# A helical minibinder against Bacillus subtilis arsenate reductase

The target was arsenate reductase from Bacillus subtilis, an enzyme that reduces arsenate to arsenite. The site was a surface made mostly of loops, where exposed isoleucine, proline and methionine side chains lay beside the polar start of a short helix.

Target sequence: MENKIIYFLCTGNSCRSQMAEGWAKQYLGDEWKVYSAGIEAHGLNPNAVKAMKEVGIDISNQTSDIIDSDILNNADLVVTLCGDAADKCPMTPPHVKREHWGFDDPARAQGTEEEKWAFFQRVRDEIGNRLKEFAETGK

Starting binder sequence: DVERINARIERLIWKLFEELHRAEKEAKKKGDKKLTKFAERNIIELLKEGRDFKDGPNEEGRRKMIRVLRRLARNLRKLERAL

Backbone model:
């Protein structure tokens, strides 16, 4: 199996990169090996699991991992998901193709519980739409 | 002149990354989980500190990055001796 590697990176590998991994496994098919990681490993966020389950994707068996340098160095595409200056993505090697698809961190949402949940769902869907576009266009 | 110094620091970051990555692969090949994790921690620190440096370095940022590079280079030499 000569699969390409796509590596989704965020800070804690708990929400955005986990949801991106789930969406990518749904949309990209068997030609891609899909991984995610963070500079820290904060654990798989239960709200990410719930949010993905609402759209029919089970990510409950995914793990929260620190960046694996072998995967990073050999990735065909690295996608960074961090949204702002307080939410920093790691530096990536210059020989690795990199794209930045910044998304807000749903774990930092403010407001009522309903507002925070709606924000989480919105970020989930934004990531999913971006992955669908990538799968359809290669971009 | 400052641009040349920043560019040299960035080149040292990537040279050290490749050397640490190579040492990590050797540790994995030997099945040495302790050395593998040590290499991994140094690589992660390098990527984190390199990102902070690249976000608009000033004199303090350059000095900090040089200190980090010196420390990680010492750690690489320890890795190489243990392998």
């Amino acid at each position: 199996m000569e699969n390409k590697i796509i590596y989704f990176l965020c800070t804690g590998n708990s929400c955005r990169s986990q949801m991106a991994e789930g969406w990518a496994k749904q949309y990209l098919g068997d030609e891609w090996k899909v991984y995610s990681a963070g500079i820290e490993a904060h654990g798989l966020n239960p709200n990410a699991v719930k949010a993905m389950k609402e759209v029919g994707i089970d990510i409950s068996n995914q793990t929260s991992d620190i960046i694996d340098s072998d995967i990073l160095n050999n990735a065909d595409l690295v996608v960074t998901l961090c949204g702002d200056a307080a939410d920093k993505c790691p530096m990536t090697p210059p020989h690795v193709k990199r794209e930045h698809w910044g998304f807000d961190d749903p774990a930092r949402a403010q407001g009522t519980e309903e507002e925070k949940w709606a924000f989480f769902q919105r970020v989930r869907d934004e990531i999913g739409n971006r992955l669908k576009e990538f799968a359809e266009t290669g971009k | 002149d400052v641009e040349r110094i920043n560019a040299r620091i960035e080149r040292l970051i990537w040279k050290l990354f490749e050397e640490l990555h190579r040492a990590e692969k050797e540790a994995k090949k030997k099945g040495d989980k302790k050395l593998t994790k040590f290499a991994e921690r140094n690589i992660i620190e390098l990527l984190k500190e390199g990102r902070d440096f690249k976000d608009g370095p000033n004199e303090e940022g350059r000095r900090k990055m040089i200190r980090v590079l010196r420390r990680l280079a010492r750690n690489l030499r320890k890795l190489e001796r243990a392998l």

In the starting model, two binder helices shared the target loop around M91. Helix 1 also ran past target D68, S69, D70 and N73, while helix 2 covered target I39, I66 and I67.

The structures and binding effects described here, however plausible, were computed and not measured. Each round made one swap in the parent, the best design up to that point, and was judged against it.

## Helix 2 and the target's K88 to M91 loop

Round 1 made R51Q in helix 2, where the arginine had rested against target C89, P90 and M91. Predicted affinity was higher, and the variant became the parent. The glutamine kept P90 and M91 and added no partner, so the contacts alone did not explain the gain. A shorter, neutral side chain may have suited this loop better.

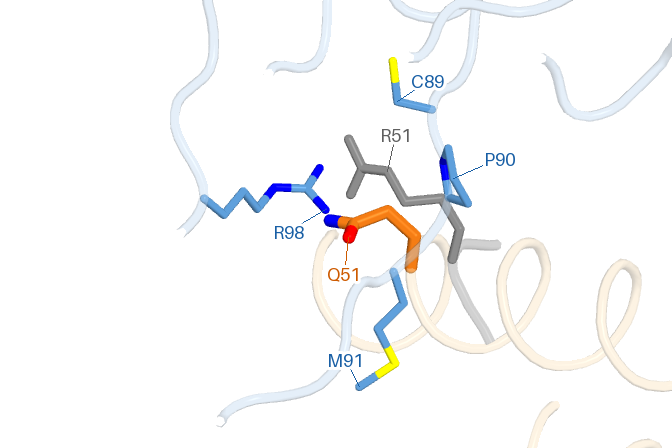
R51Q beside target C89, P90, M91 and R98, with the old side chain in gray, the new one in orange and target residues in blue. Throughout, dashed lines are the polar contacts of just the one model drawn; the text counts only contacts that most of the models share.

Round 2 tried K48V, one turn back, replacing a lysine that lay against target I39. The calculation favored the swap, and it was carried forward. Valine touched both I39 and K88 of the target, while binder L47 gained target P90 and M91, and binder Q51 reached target C89. A compact nonpolar residue probably let the helix settle more closely, and it also removed a positive charge near target K88.

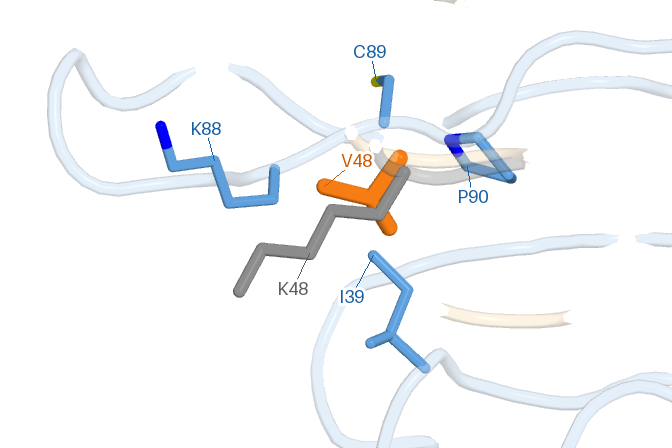
K48V with target I39, K88, C89 and P90.

## Helix 1 beside target S69, D70 and N73

In round 3, E18Y replaced a helix 1 glutamate that had no lasting contact with the target. The variant scored level with the parent and was not kept. Tyrosine lay against target N73 and hydrogen-bonded to it, and binder H21, E24 and I43 picked up contacts with target S69. The added contacts brought no evident benefit.

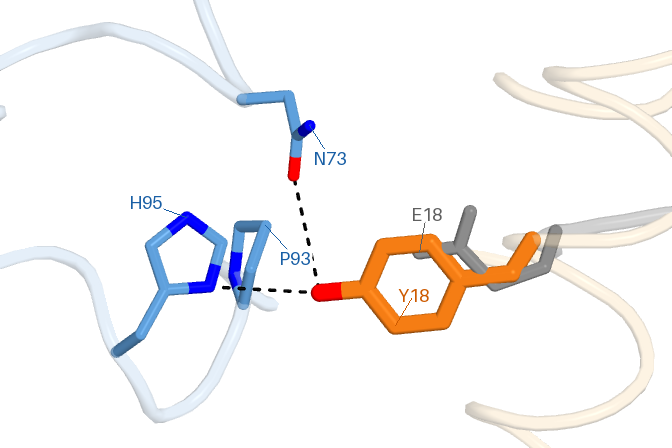
E18Y with target N73, P93 and H95.

Round 4 tested H21K. The histidine had touched target S69 and D70, with a hydrogen bond to D70. This swap was computed to be unfavorable, and the parent stayed. Lysine retained only S69, and among other small adjustments binder I44 traded target I67 for I66. These changes did not establish a cause for the decline.

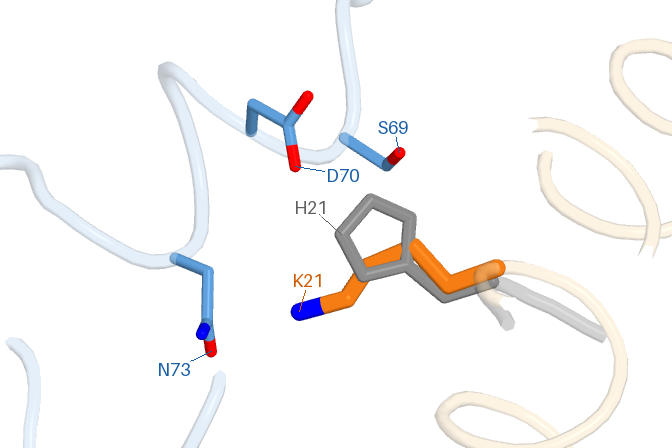
H21K with target S69, D70 and N73.

Round 5 made H21M, again removing the histidine that spanned target S69 and D70. Predicted affinity was about the same, so histidine remained. Methionine lay against target S69 and N73, which suggested that the hydrogen bond to D70 was dispensable.

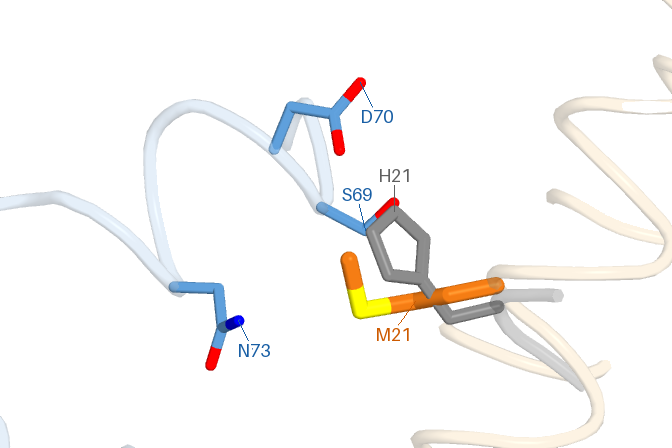
H21M with target S69, D70 and N73.

## Helix 2 at target C89 and P90

Round 6 applied Q51R to the parent, which now carried V48. The glutamine had contacted target C89, P90 and M91. The variant scored below the parent, and Q51 was retained. Arginine touched the same residues but brought its positive charge close to target R98, and binder L47 lost target M91. Repulsion between the two arginines would account for both this result and round 1.

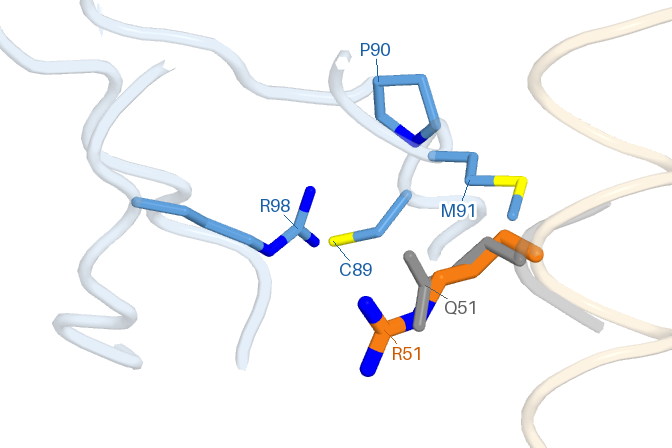
Q51R with target C89, P90, M91 and R98.

## The polar edge of helix 1

Round 7 put a small branched residue, through H21V, in place of the histidine against target S69 and D70. The calculation had no clear preference, and the parent stood. Valine only grazed target S69 and N73. Binder F17 gained target P93 and binder E24 bonded to target S69, which may have offset the lost contact.

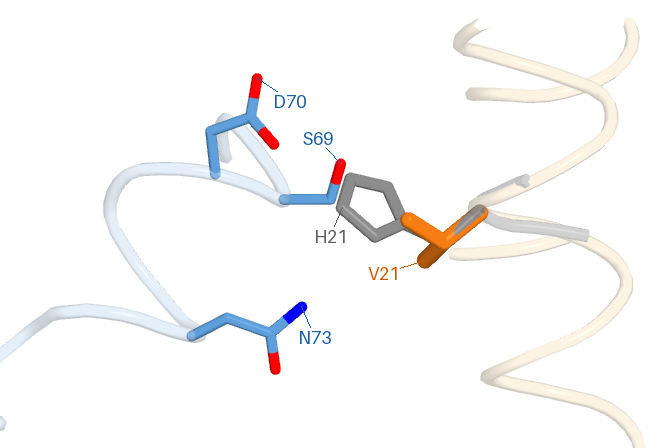
H21V with target S69, D70 and N73.

H21T followed in round 8, exchanging the same histidine and its bond to target D70 for a small polar side chain. It was computed to be neutral and was not adopted. Threonine touched target S69, and binder F17 and E24 made the same gains as with valine. The position apparently did not need a ring.

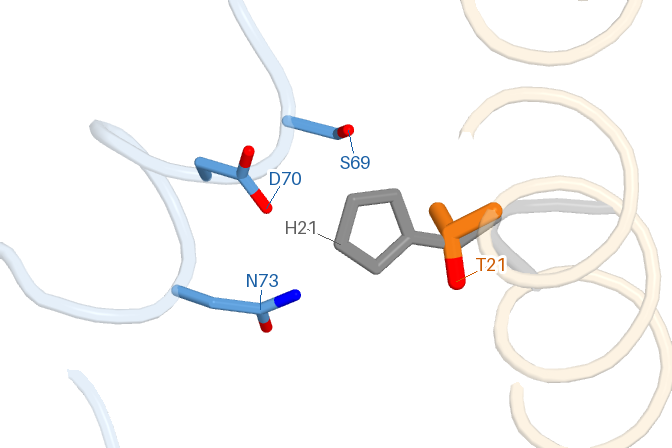
H21T with target S69, D70 and N73.

Round 9 returned to the binder's unengaged E18 with E18S. Predicted affinity held steady, and glutamate stayed. Serine found no regular partner either. With large and small replacements both tolerated, this position seemed to contribute little.

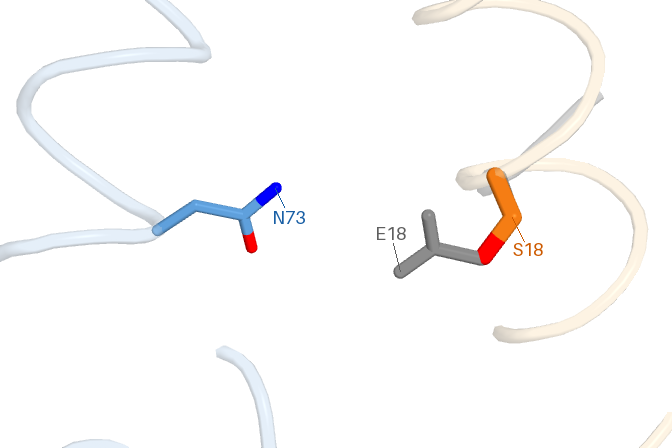
E18S with target N73.

In round 10, E24D shortened a glutamate that only brushed target S69. The variant scored alongside the parent and was set aside. Aspartate hydrogen-bonded to S69, and binder K28 formed a salt bridge with target D68, but helix 2 lost contacts with target I66 and I67. Gains and losses may have cancelled.

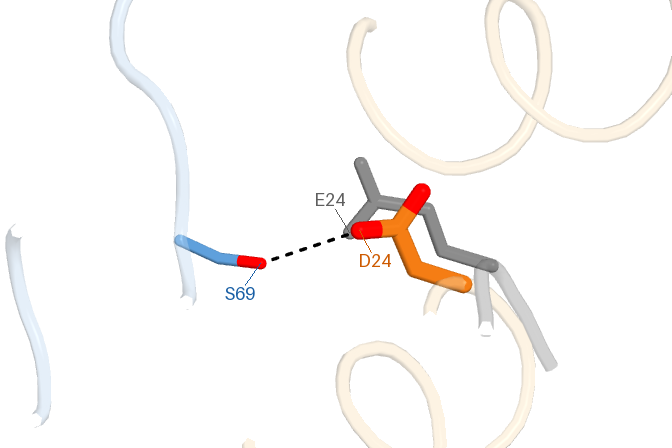
E24D with target S69.

## Both helices along target I66 to N73

Round 11 made E40Q in helix 2, where the binder's glutamate had leaned on target I66. The swap was favored by the calculation and joined Q51 and V48 in the parent. Glutamine kept the I66 contact. Binder F17 gained target P93, and binder H21 moved its hydrogen bond from target D70 to S69. Since glutamine is nearly the shape of glutamate, the likely benefit was the removal of a negative charge beside an acidic stretch of the target, although binder E24 now sat close to target D68.

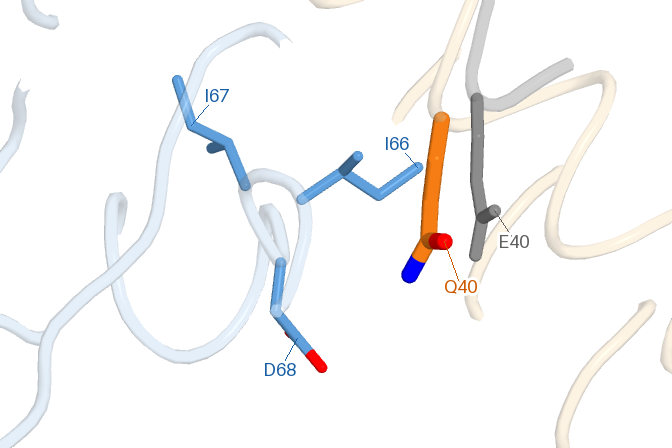
E40Q with target I66, I67 and D68.

Round 12 repeated H21M in this new parent, whose histidine touched target S69 and D70 and bonded to S69. Predicted affinity was essentially unchanged, and the swap was not kept. Methionine again lay against target S69 and N73, as in round 5.

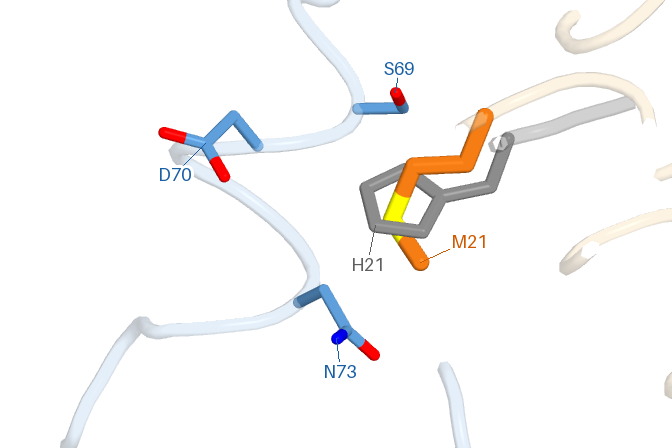
H21M in round 12, with target S69, D70 and N73.

Round 13 tried F17M in helix 1, where the phenylalanine had bridged target S69 and P93. The calculation disfavored it, so F17 stayed. Methionine held no persistent contact, and binder H21 and E24 each lost a hydrogen bond to target S69. The broad, rigid ring probably filled the space between the two target segments better than a flexible chain could.

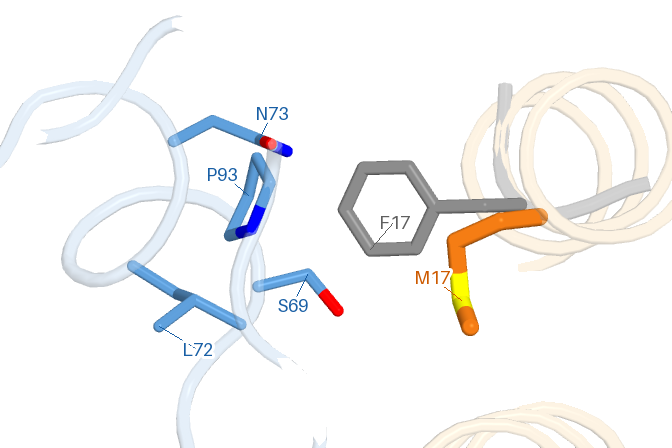
F17M with target S69, L72, N73 and P93.

## Helix 2 over target M91 and the isoleucines

In round 14, K54F replaced a lysine resting on target M91. The variant scored on a par with the parent, which was retained. Phenylalanine also rested on M91, and binder F17 gained target N73. The lysine's hydrocarbon stem may already have supplied what this contact could use.

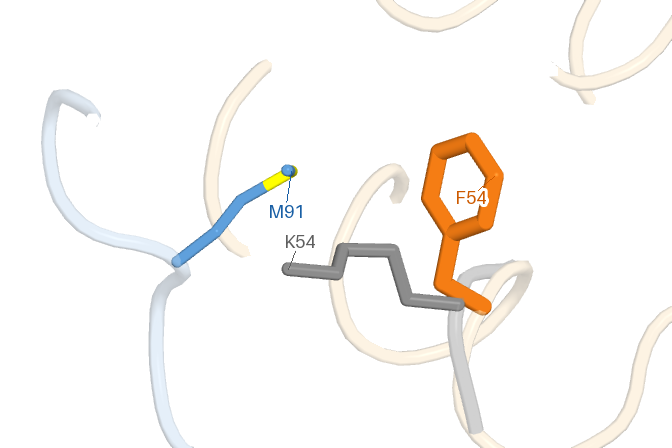
K54F with target M91.

Round 15 made I44K, where the binder's isoleucine had nestled among target I39, I66 and I67. Predicted affinity was far lower, and the swap was dropped. Lysine kept I39 but left I66 and I67, forming a salt bridge with target E40. The binder shifted on the target, and its F17 lost target P93. The new ion pair apparently could not repay the cost of putting a charge on this hydrophobic patch and giving up its packing.

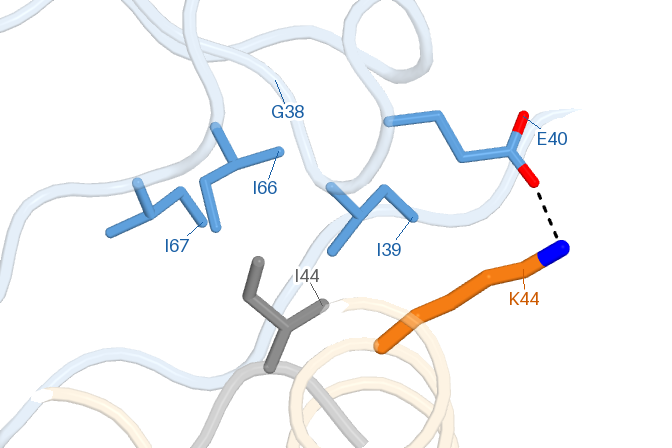
I44K with target G38, I39, E40, I66 and I67.

## Along the length of helix 1

Round 16 tested H21R on the histidine beside target S69 and D70. The swap was computed to be neutral, leaving the parent in place. Arginine touched target S69 and N73 and formed a salt bridge with D70, to no net advantage. Positive charge alone therefore seemed unlikely to explain the lysine result in round 4.

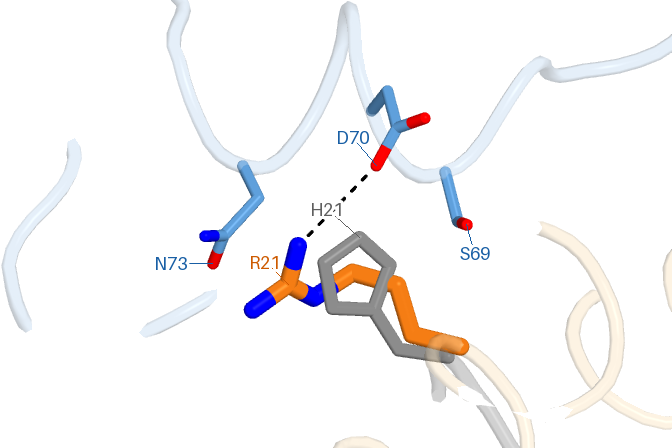
H21R with target S69, D70 and N73.

Round 17 reversed a charge with E10K, at a glutamate that only skimmed target M91. Predicted affinity stayed about level, and E10 remained. Lysine made no sustained contact, consistent with a position on the fringe of the interface.

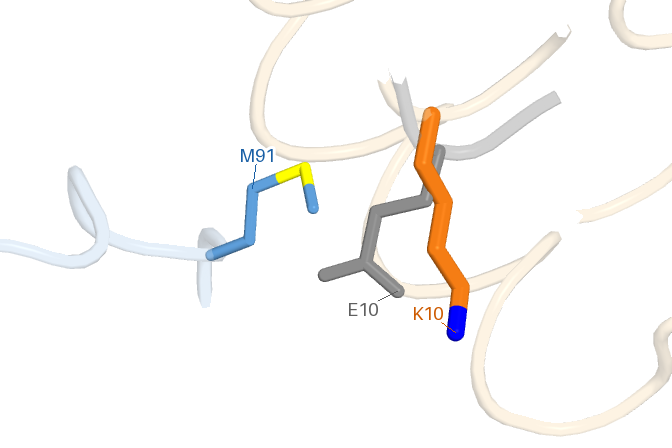
E10K with target M91.

Round 18 made K28R, replacing a lysine that formed a salt bridge with target D68. The variant scored below the parent and was not kept. Arginine found no stable partner, and binder H21 and E24 each lost a hydrogen bond to target S69. Because the charge was unchanged, the bridge probably depended on the reach or shape of lysine.

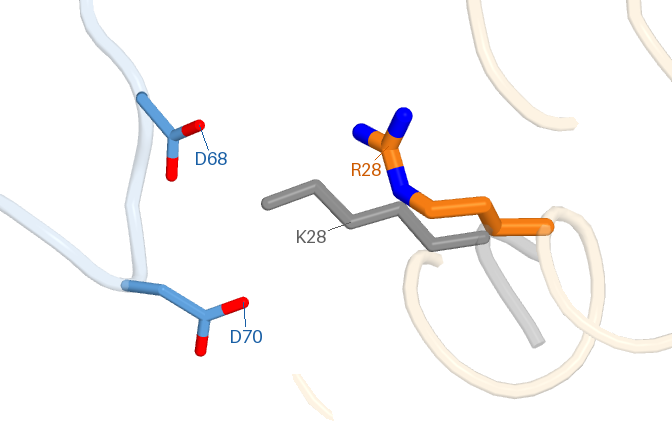
K28R with target D68 and D70.

## The interface as a whole

The best design was the round 11 variant, E40Q/K48V/R51Q. It scored far above the start, and its interface was predicted with confidence.

Final binder sequence: DVERINARIERLIWKLFEELHRAEKEAKKKGDKKLTKFAQRNIIELLVEGQDFKDGPNEEGRRKMIRVLRRLARNLRKLERAL

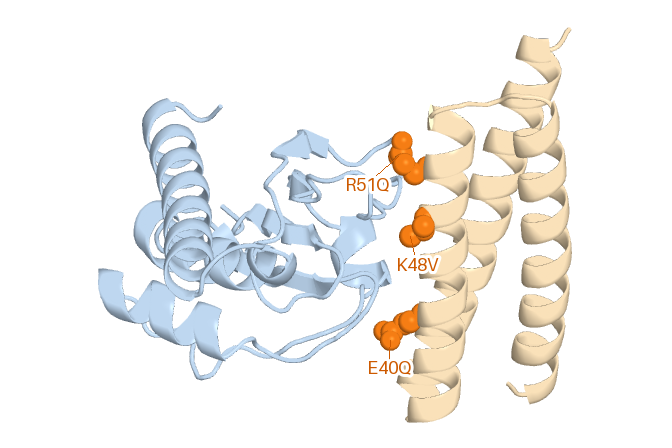
The final complex, with the target in pale blue, the binder in pale orange and the side chains that differ from the start as orange spheres.

The predictions favored a nonpolar center with uncharged neighbors on helix 2. That meant a hydrophobic residue at binder position 44 over target I39, I66 and I67, a compact valine at 48, and neutral glutamines at 40 and 51. On helix 1, they favored an aromatic ring at 17 between target S69 and P93, and a lysine at 28 facing target D68. Binder I13, W14 and L47 covered the target's P90 to P94 loop in the model, but were never varied.

Binder positions 10, 18, 24 and 54 tolerated the swaps tried, and 21 tolerated all but lysine, so extra hydrogen bonds or salt bridges there offered no predicted gain. The calculations argued against arginine at 51 or 28, methionine at 17, lysine at 21 or 48, glutamate at 40 and, above all, lysine at 44.